Researcher: The target is the bacterial endonuclease MutS2, possibly just one domain of it: MERKNQDNSFSDEIILPIEDSIDLHTFHPGDIPEVVEEYLYECIRLNYKEVRIIHGRGKGYQRAVVHKILAQHPQVLSFQDAPYERGGWGAAVVRLKIK

The starting minibinder is: PWSRRERRKAILAMIRVSSAKHSLPPEERRERIVRFFEENGLSESALRYVLGWQEAVLRRLAQ

Predicted complex (target, then binder):
Amino acid sequence: MERKNQDNSFSDEIILPIEDSIDLHTFHPGDIPEVVEEYLYECIRLNYKEVRIIHGRGKGYQRAVVHKILAQHPQVLSFQDAPYERGGWGAAVVRLKIK
Amino acid sequence: PWSRRERRKAILAMIRVSSAKHSLPPEERRERIVRFFEENGLSESALRYVLGWQEAVLRRLAQ
Repeated sequence: MERKNQDNSFSDEIILPIEDSIDLHTFHPGDIPEVVEEYLYECIRLNYKEVRIIHGRGKGYQRAVVHKILAQHPQVLSFQDAPYERGGWGAAVVRLKIK
Repeated sequence: PWSRRERRKAILAMIRVSSAKHSLPPEERRERIVRFFEENGLSESALRYVLGWQEAVLRRLAQ
């Protein structure tokens, strides 16, 4: 099979769709900033207005890391803890600036 | 060591698996990961890393 162009965004979405929530607990903590940045980039490209990032409750270390990234991100309009029924402070609901 | 593009695409594959809300049978998920790597022209080394990660995740969830 012939190799595709490097930018295969359409094919990527058919093969492994990105959805509007992500569970971070399986990632190595050191990778979390890169994972969050790449996830947000893809969600903005796909015109998701709102996404949910599930980081877990624990001692709040992952929440703090995620919140720092969100506060610094130029295309994040706002973020807040999820409603109690959607994970509470174990997840962040993020509103994105899209086009 | 992987190229920057290859590392980014491997991370994207893991992100896409972690963002999915619906459950795919493990065999189908593996096939989609393989196809993702083939369509993006990524190395077998990066593919084996992502497949190993996916299997470890599934093993933990089955416990």

What does the site look like?

Modeller: The target presents hydrophobic residues, including L16, I18, I22, F27, V35 and Y39, among acidic ones such as D31, E34, E38 and E42. The binder has three helices and meets this surface mainly through the first. All structures and outcomes here are computed predictions, with no binding measurements behind them.

Researcher: For round 1, how does R8M/R35N compare with the starting design?

Modeller: It probably underperforms by a wide margin, so the start remains the running best. Binder R8, on helix 1, forms salt bridges with target E38 and E42, while R35, on helix 2, rests against target I15. The variant cannot be placed reliably. Losing a positive charge beside two glutamates is a plausible cause, but the two changes are not separated.

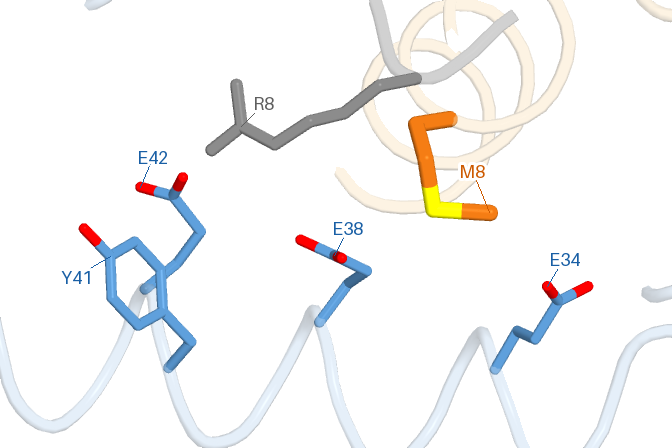
R8M near target E34, E38, Y41 and E42, with the old side chain gray, the new one orange and target residues blue. In every panel, a dashed line is a polar contact in that particular model; the description keeps to bonds found in a majority of the models.

Researcher: Is V57L favourable or unfavourable for binding?

Modeller: Neither; it looks neutral in the prediction, and V57 stays. This helix 3 position lies against target T26 with either side chain, so leucine's extra carbon appears to add little.

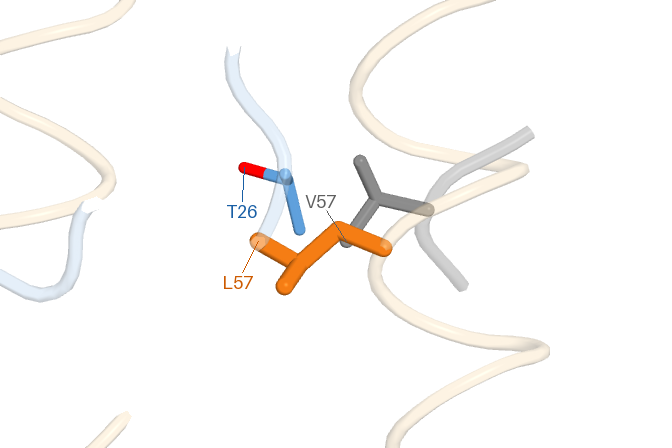
V57L beside target T26.

Researcher: What's I15L/E39R likely to do to binding?

Modeller: Likely diminish it greatly, so neither change is kept. Binder I15, on helix 1, nestles among target I22, V35, E38 and Y39. E39, on helix 2, touches target I15 and hydrogen-bonds through its backbone to target N8. The variant has no dependable pose. The pocket may need isoleucine's particular branching, though the charge reversal could also contribute.

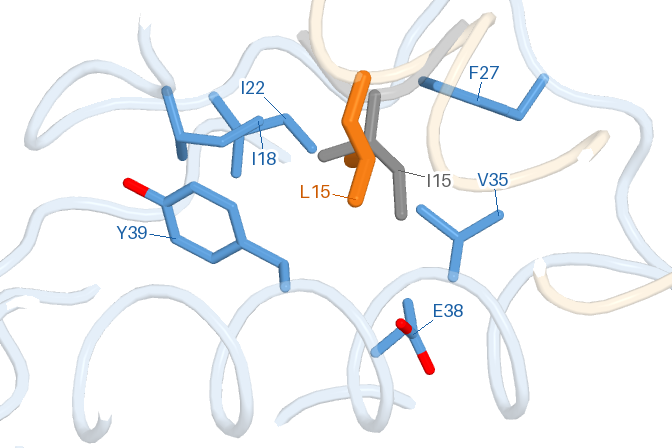
I15L among target I18, I22, F27, V35, E38 and Y39.

Researcher: What's the likely effect of S18D?

Modeller: Likely a large gain in binding, making this the running best. On helix 1, serine touches target I22 and F27 and shares a backbone hydrogen bond with target D23. Aspartate keeps only the F27 contact, and the binder shifts. Binder R7 now packs against target E34, I11 against target D31 and I15 against target I18. R8 loses its packing with target E38 and its salt bridge to E42, and K9 loses its bridge to target D12. The benefit may come from this reseating, since the aspartate's own contacts do not explain it.

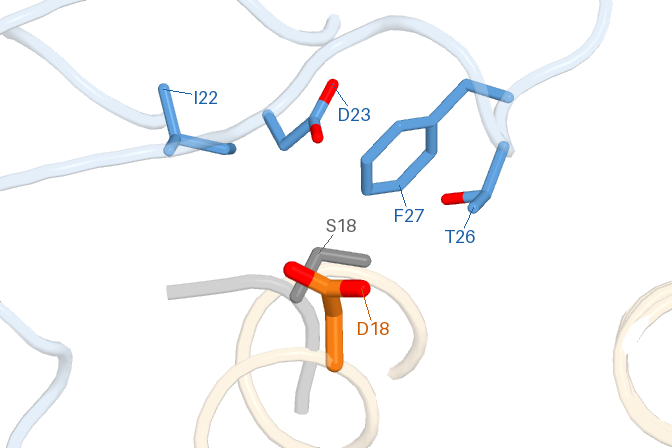
S18D with target I22, D23, T26 and F27.

Researcher: How does W53F/R60Y compare with the running best in round 5?

Modeller: It probably matches it, and is not adopted. On helix 3, W53 touches target F27 and hydrogen-bonds to the T26 backbone; phenylalanine loses that bond but packs against both. R60 only grazes target H25 and T26, whereas tyrosine lies against both and hydrogen-bonds to H25. These gains and losses may offset each other.

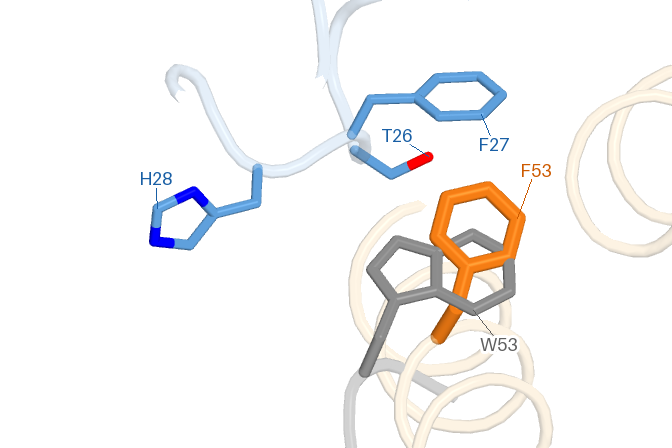
W53F beside target T26, F27 and H28.

Researcher: Is L24R favourable or unfavourable?

Modeller: Unfavourable, by prediction, so the running best stands. In the binder's loop, L24 has no lasting target contact, and arginine merely brushes target L16. Binder R16 gains packing with target I18, but S19 loses its hydrogen bond to the target E19 backbone, which may be part of the cost.

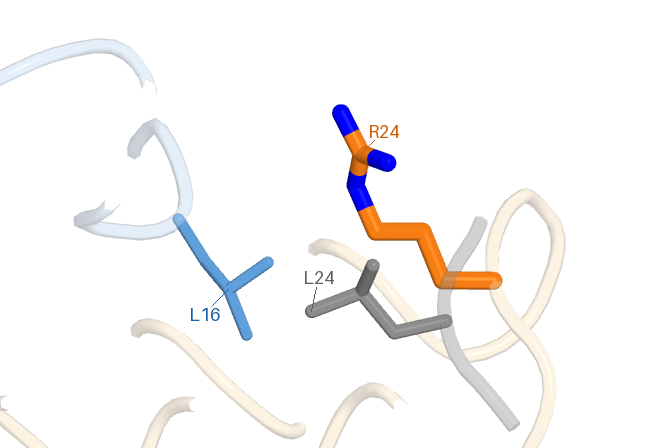
L24R near target L16.

Researcher: What's M14F/Y49W likely to do to binding?

Modeller: Likely diminish it sharply, and the pair is dropped. M14, on helix 1, leans on target F27. Y49, on helix 3, contacts target H28 and D31 and hydrogen-bonds to D31. No trustworthy pose emerges for the variant. Both replacements are bulkier and the tyrosine hydroxyl disappears, so crowding or the lost bond could be responsible.

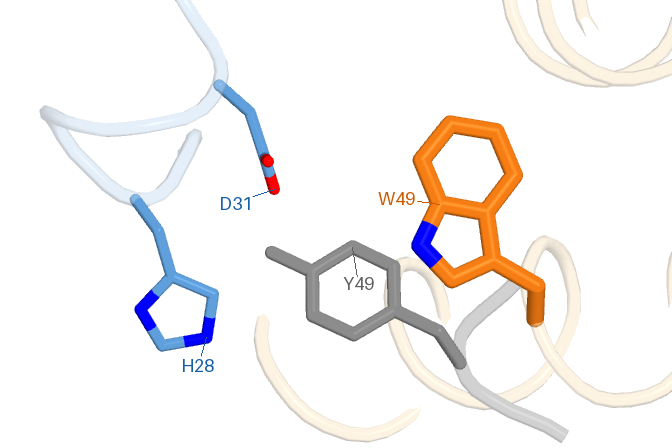
Y49W beside target H28 and D31.

Researcher: What's the likely effect of R29I/W53F?

Modeller: Likely a gain in binding, and both join S18D in the running best. R29, on helix 2, has no steady partner, while isoleucine reaches target L16. F53 again trades the bond to the target T26 backbone for packing against T26 and F27. Binder R16 and D18 gain hydrogen bonds to the backbones of target L16 and D23, respectively. Those bonds also appear in the neutral round 5, which points toward the new hydrophobic contact at I29, although R29I is never tested alone.

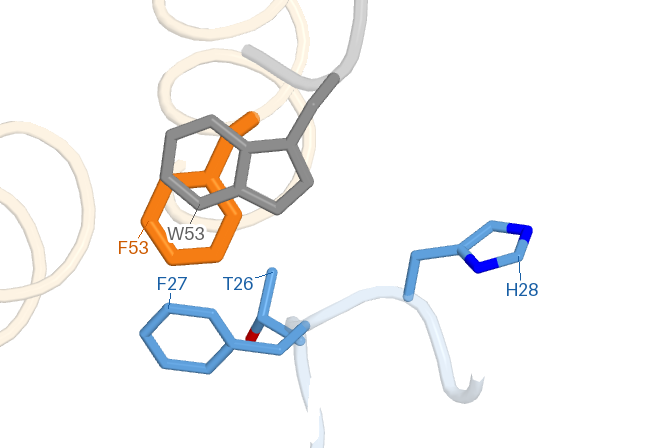
W53F with target T26, F27 and H28.

Researcher: How does I11F/R16L fare against that design?

Modeller: It probably performs about the same, so it is not carried forward. On helix 1, I11 contacts target E34, V35 and E38, and phenylalanine adds D31. Leucine at binder position 16 retains arginine's packing with target L16 and I18. It removes a positive charge near target R45 but also the hydrogen bond to the target L16 backbone, possibly an even trade.

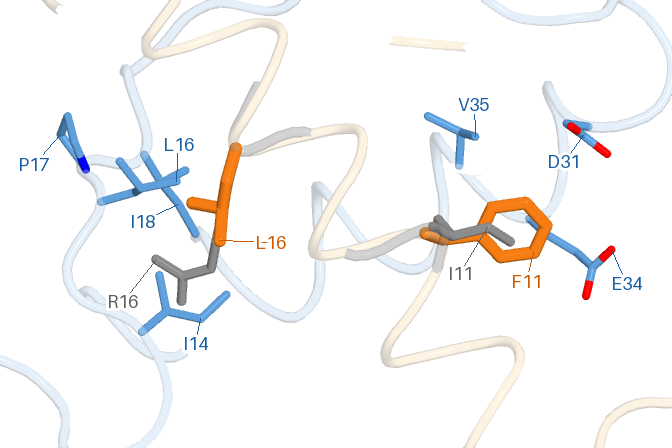
I11F/R16L with target L16, I18, D31, E34 and V35.

Researcher: In round 10, is I15M/V57A favourable or unfavourable?

Modeller: It is predicted to be strongly unfavourable, and is discarded. Binder I15 fits among target I18, I22, V35, E38 and Y39; methionine loses V35 and reaches F27 instead. Alanine at 57 keeps little of valine's contact with target T26, and binder R16 and S19 both come away from target I18. A flexible methionine may fill the pocket less well than a branched isoleucine, but the shorter side chain at 57 could share the blame.

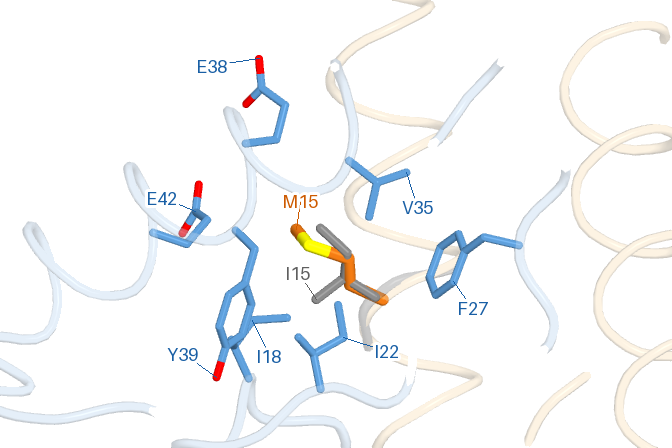
I15M among target I18, I22, F27, V35, E38 and Y39.

Researcher: What's L24R/R32A likely to do to binding?

Modeller: Likely enhance it, and both enter the running best. Loop residue L24 only skims target L16, whereas arginine now hydrogen-bonds to the backbone of target I15. On helix 2, alanine preserves R32's contact with target L16. L24R alone fares worse in round 6, so removing the bulky, positive R32 may make room for R24. That remains an inference, because this design also carries R29I/W53F.

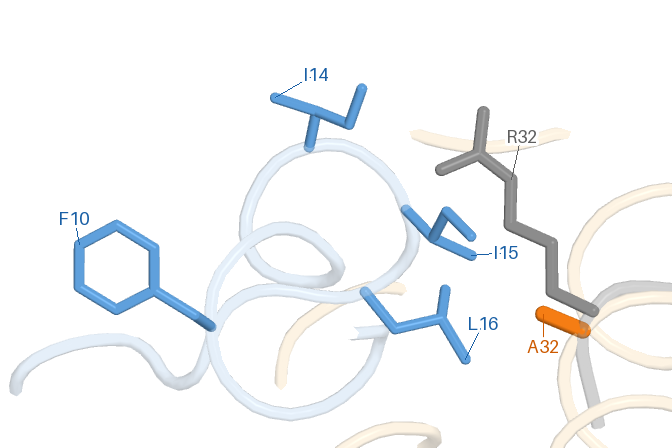
R32A near target F10, I14, I15 and L16.

Researcher: What's the likely effect of R35L?

Modeller: Likely no real change, and R35 stays. In the running best, this helix 2 arginine has no stable target contact. Leucine reaches target I14, but the added hydrophobic contact brings no evident benefit.

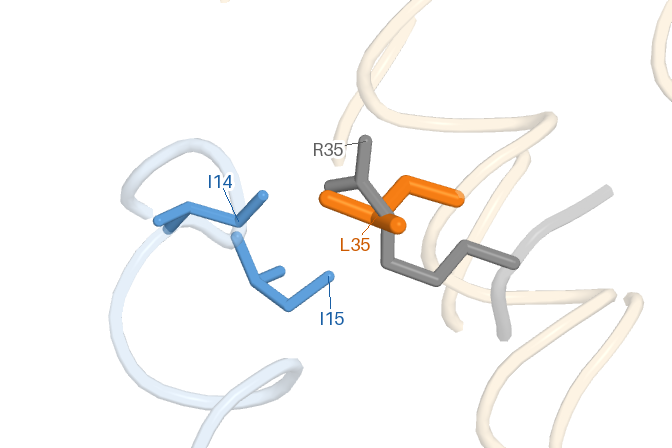
R35L near target I14 and I15.

Researcher: How does S19L compare with the running best?

Modeller: It probably falls far short, so serine is retained. S19, on helix 1, touches target I18 and E19 and hydrogen-bonds to the E19 backbone. Leucine keeps only I18, and the binder moves. Despite some new contacts, including a salt bridge from R16 to target E42, binder M14 leaves target F27, I15 leaves target I18, and D18 loses its bond to the target D23 backbone. A nonpolar side chain cannot satisfy the target loop's backbone, which may explain the disruption.

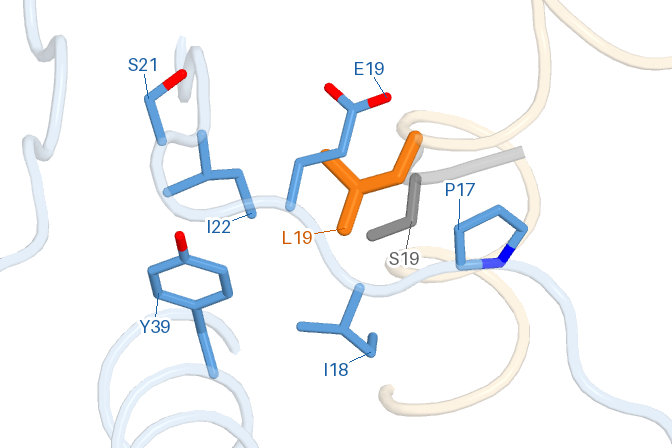
S19L with target P17, I18, E19, S21, I22 and Y39.

Researcher: Is R8M/I11P favourable or unfavourable?

Modeller: Very unfavourable in the prediction, and neither is kept. Binder R8 pairs with target E38, and I11 sits against target E34, V35 and E38. The variant's placement is too uncertain to read contacts from. Methionine cannot form the salt bridge, and proline lacks the backbone NH that a helix relies on, so either could unsettle helix 1 at the interface.

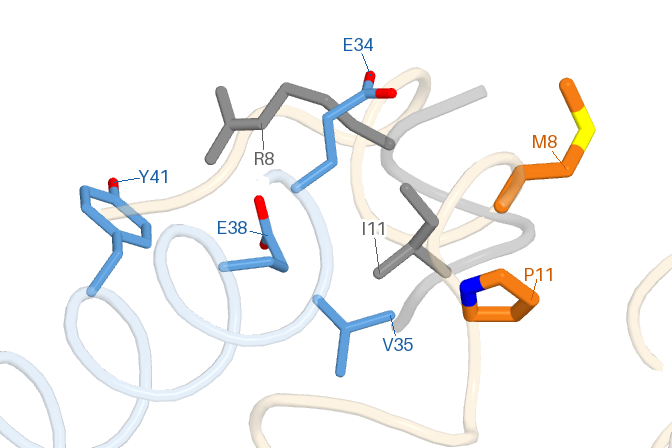
R8M/I11P, with the variant laid onto the earlier design's pose, near target E34, V35, E38 and Y41.

Researcher: What's Y49R likely to do to binding in round 15?

Modeller: Likely diminish it, so Y49 remains. Tyrosine both packs against and hydrogen-bonds to target D31, while arginine offers a salt bridge instead. Binder D18 also ends up near the like-charged target D23. Complementary charge apparently does not replace the ring's fit here.

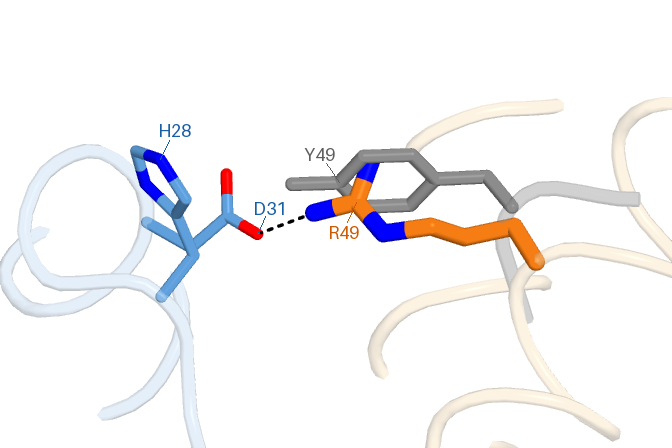
Y49R beside target H28 and D31.

Researcher: What's the likely effect of R7I/R8Y?

Modeller: Likely a large loss in binding, and both arginines stay. On helix 1, R7 forms salt bridges with target D31 and E34, and R8 with target E38. Neither replacement holds a target contact, the pose shifts, and binder I29 parts from target L16. This suggests the acidic target helix needs positive partners, without showing which arginine matters more.

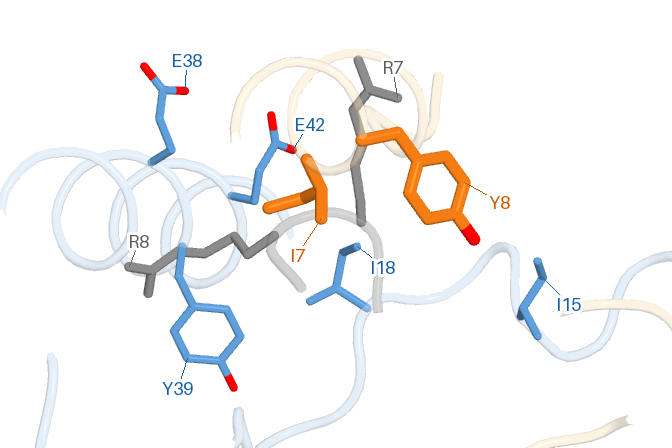
R7I/R8Y, with the old binder laid onto the new pose, and target I15, I18, E38, Y39 and E42.

Researcher: How does S19N/R35K measure up to the running best?

Modeller: It probably matches it, and the running best is unchanged. Asparagine gives up serine's packing with target I18, but keeps the bond to the E19 backbone and adds one to the backbone of target S21. Neither arginine nor lysine at 35 engages the target steadily. Set beside S19L, this suggests that hydrogen bonding matters more than small size at binder position 19.

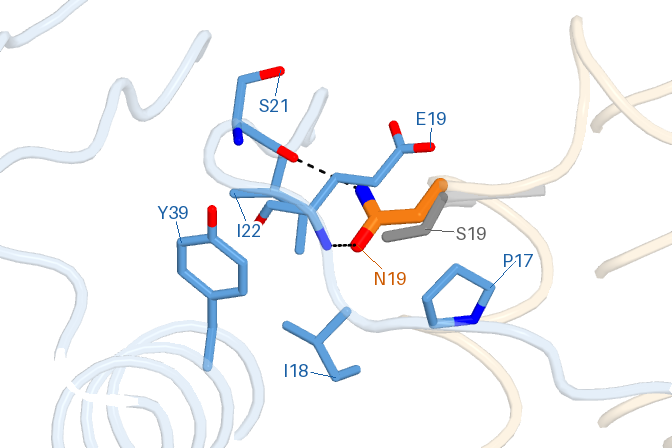
S19N with target P17, I18, E19, S21, I22 and Y39.

Researcher: Is I29V favourable or unfavourable?

Modeller: Neither; it is predicted to be neutral, and I29 stays. Both side chains rest against target L16, so the smaller branched residue seems sufficient.

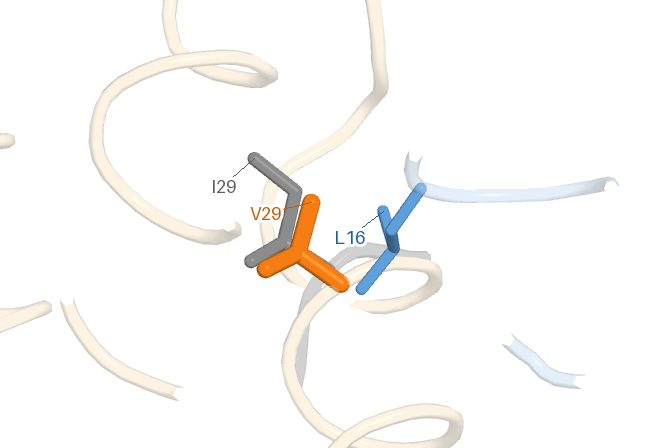
I29V beside target L16.

Researcher: Which design comes out best overall?

Modeller: The one carrying S18D/L24R/R29I/R32A/W53F, which has a confidently modelled interface and is predicted to bind far better than the start: PWSRRERRKAILAMIRVDSAKHSRPPEEIREAIVRFFEENGLSESALRYVLGFQEAVLRRLAQ

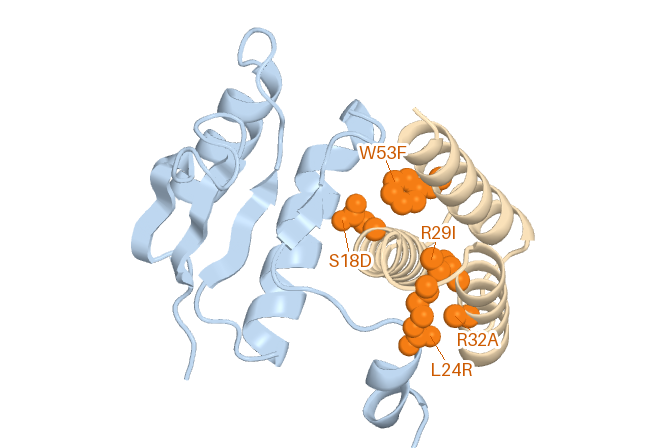
The whole final complex, with the target pale blue, the binder pale orange and side chains that differ from the start as orange spheres.

Researcher: What does this target want from a binder?

Modeller: The predictions favour a hydrophobic face on helix 1, with isoleucine at 15 among target I18, I22, V35 and Y39, flanked by binder I11 and M14. Beside that face, they favour arginines at 7 and 8 opposite target D31, E34 and E38. Toward the target's E19 to D23 stretch, they favour aspartate at binder position 18, the clearest single gain, and a hydrogen-bonding serine or asparagine at 19.

Around target L16, they favour isoleucine or valine at binder position 29, and arginine at 24 when paired with alanine at 32. On helix 3, they favour tyrosine at 49 against target D31, an aromatic ring at 53 against target F27, and valine or leucine at 57 against target T26.

The clearest things to avoid are leucine at 19, arginine at 49 and L24R on its own. Every variant that replaces binder R8 or I15 also fares far worse, as do those with proline at 11 or added bulk at 14 and 49, although these warnings all come from paired changes.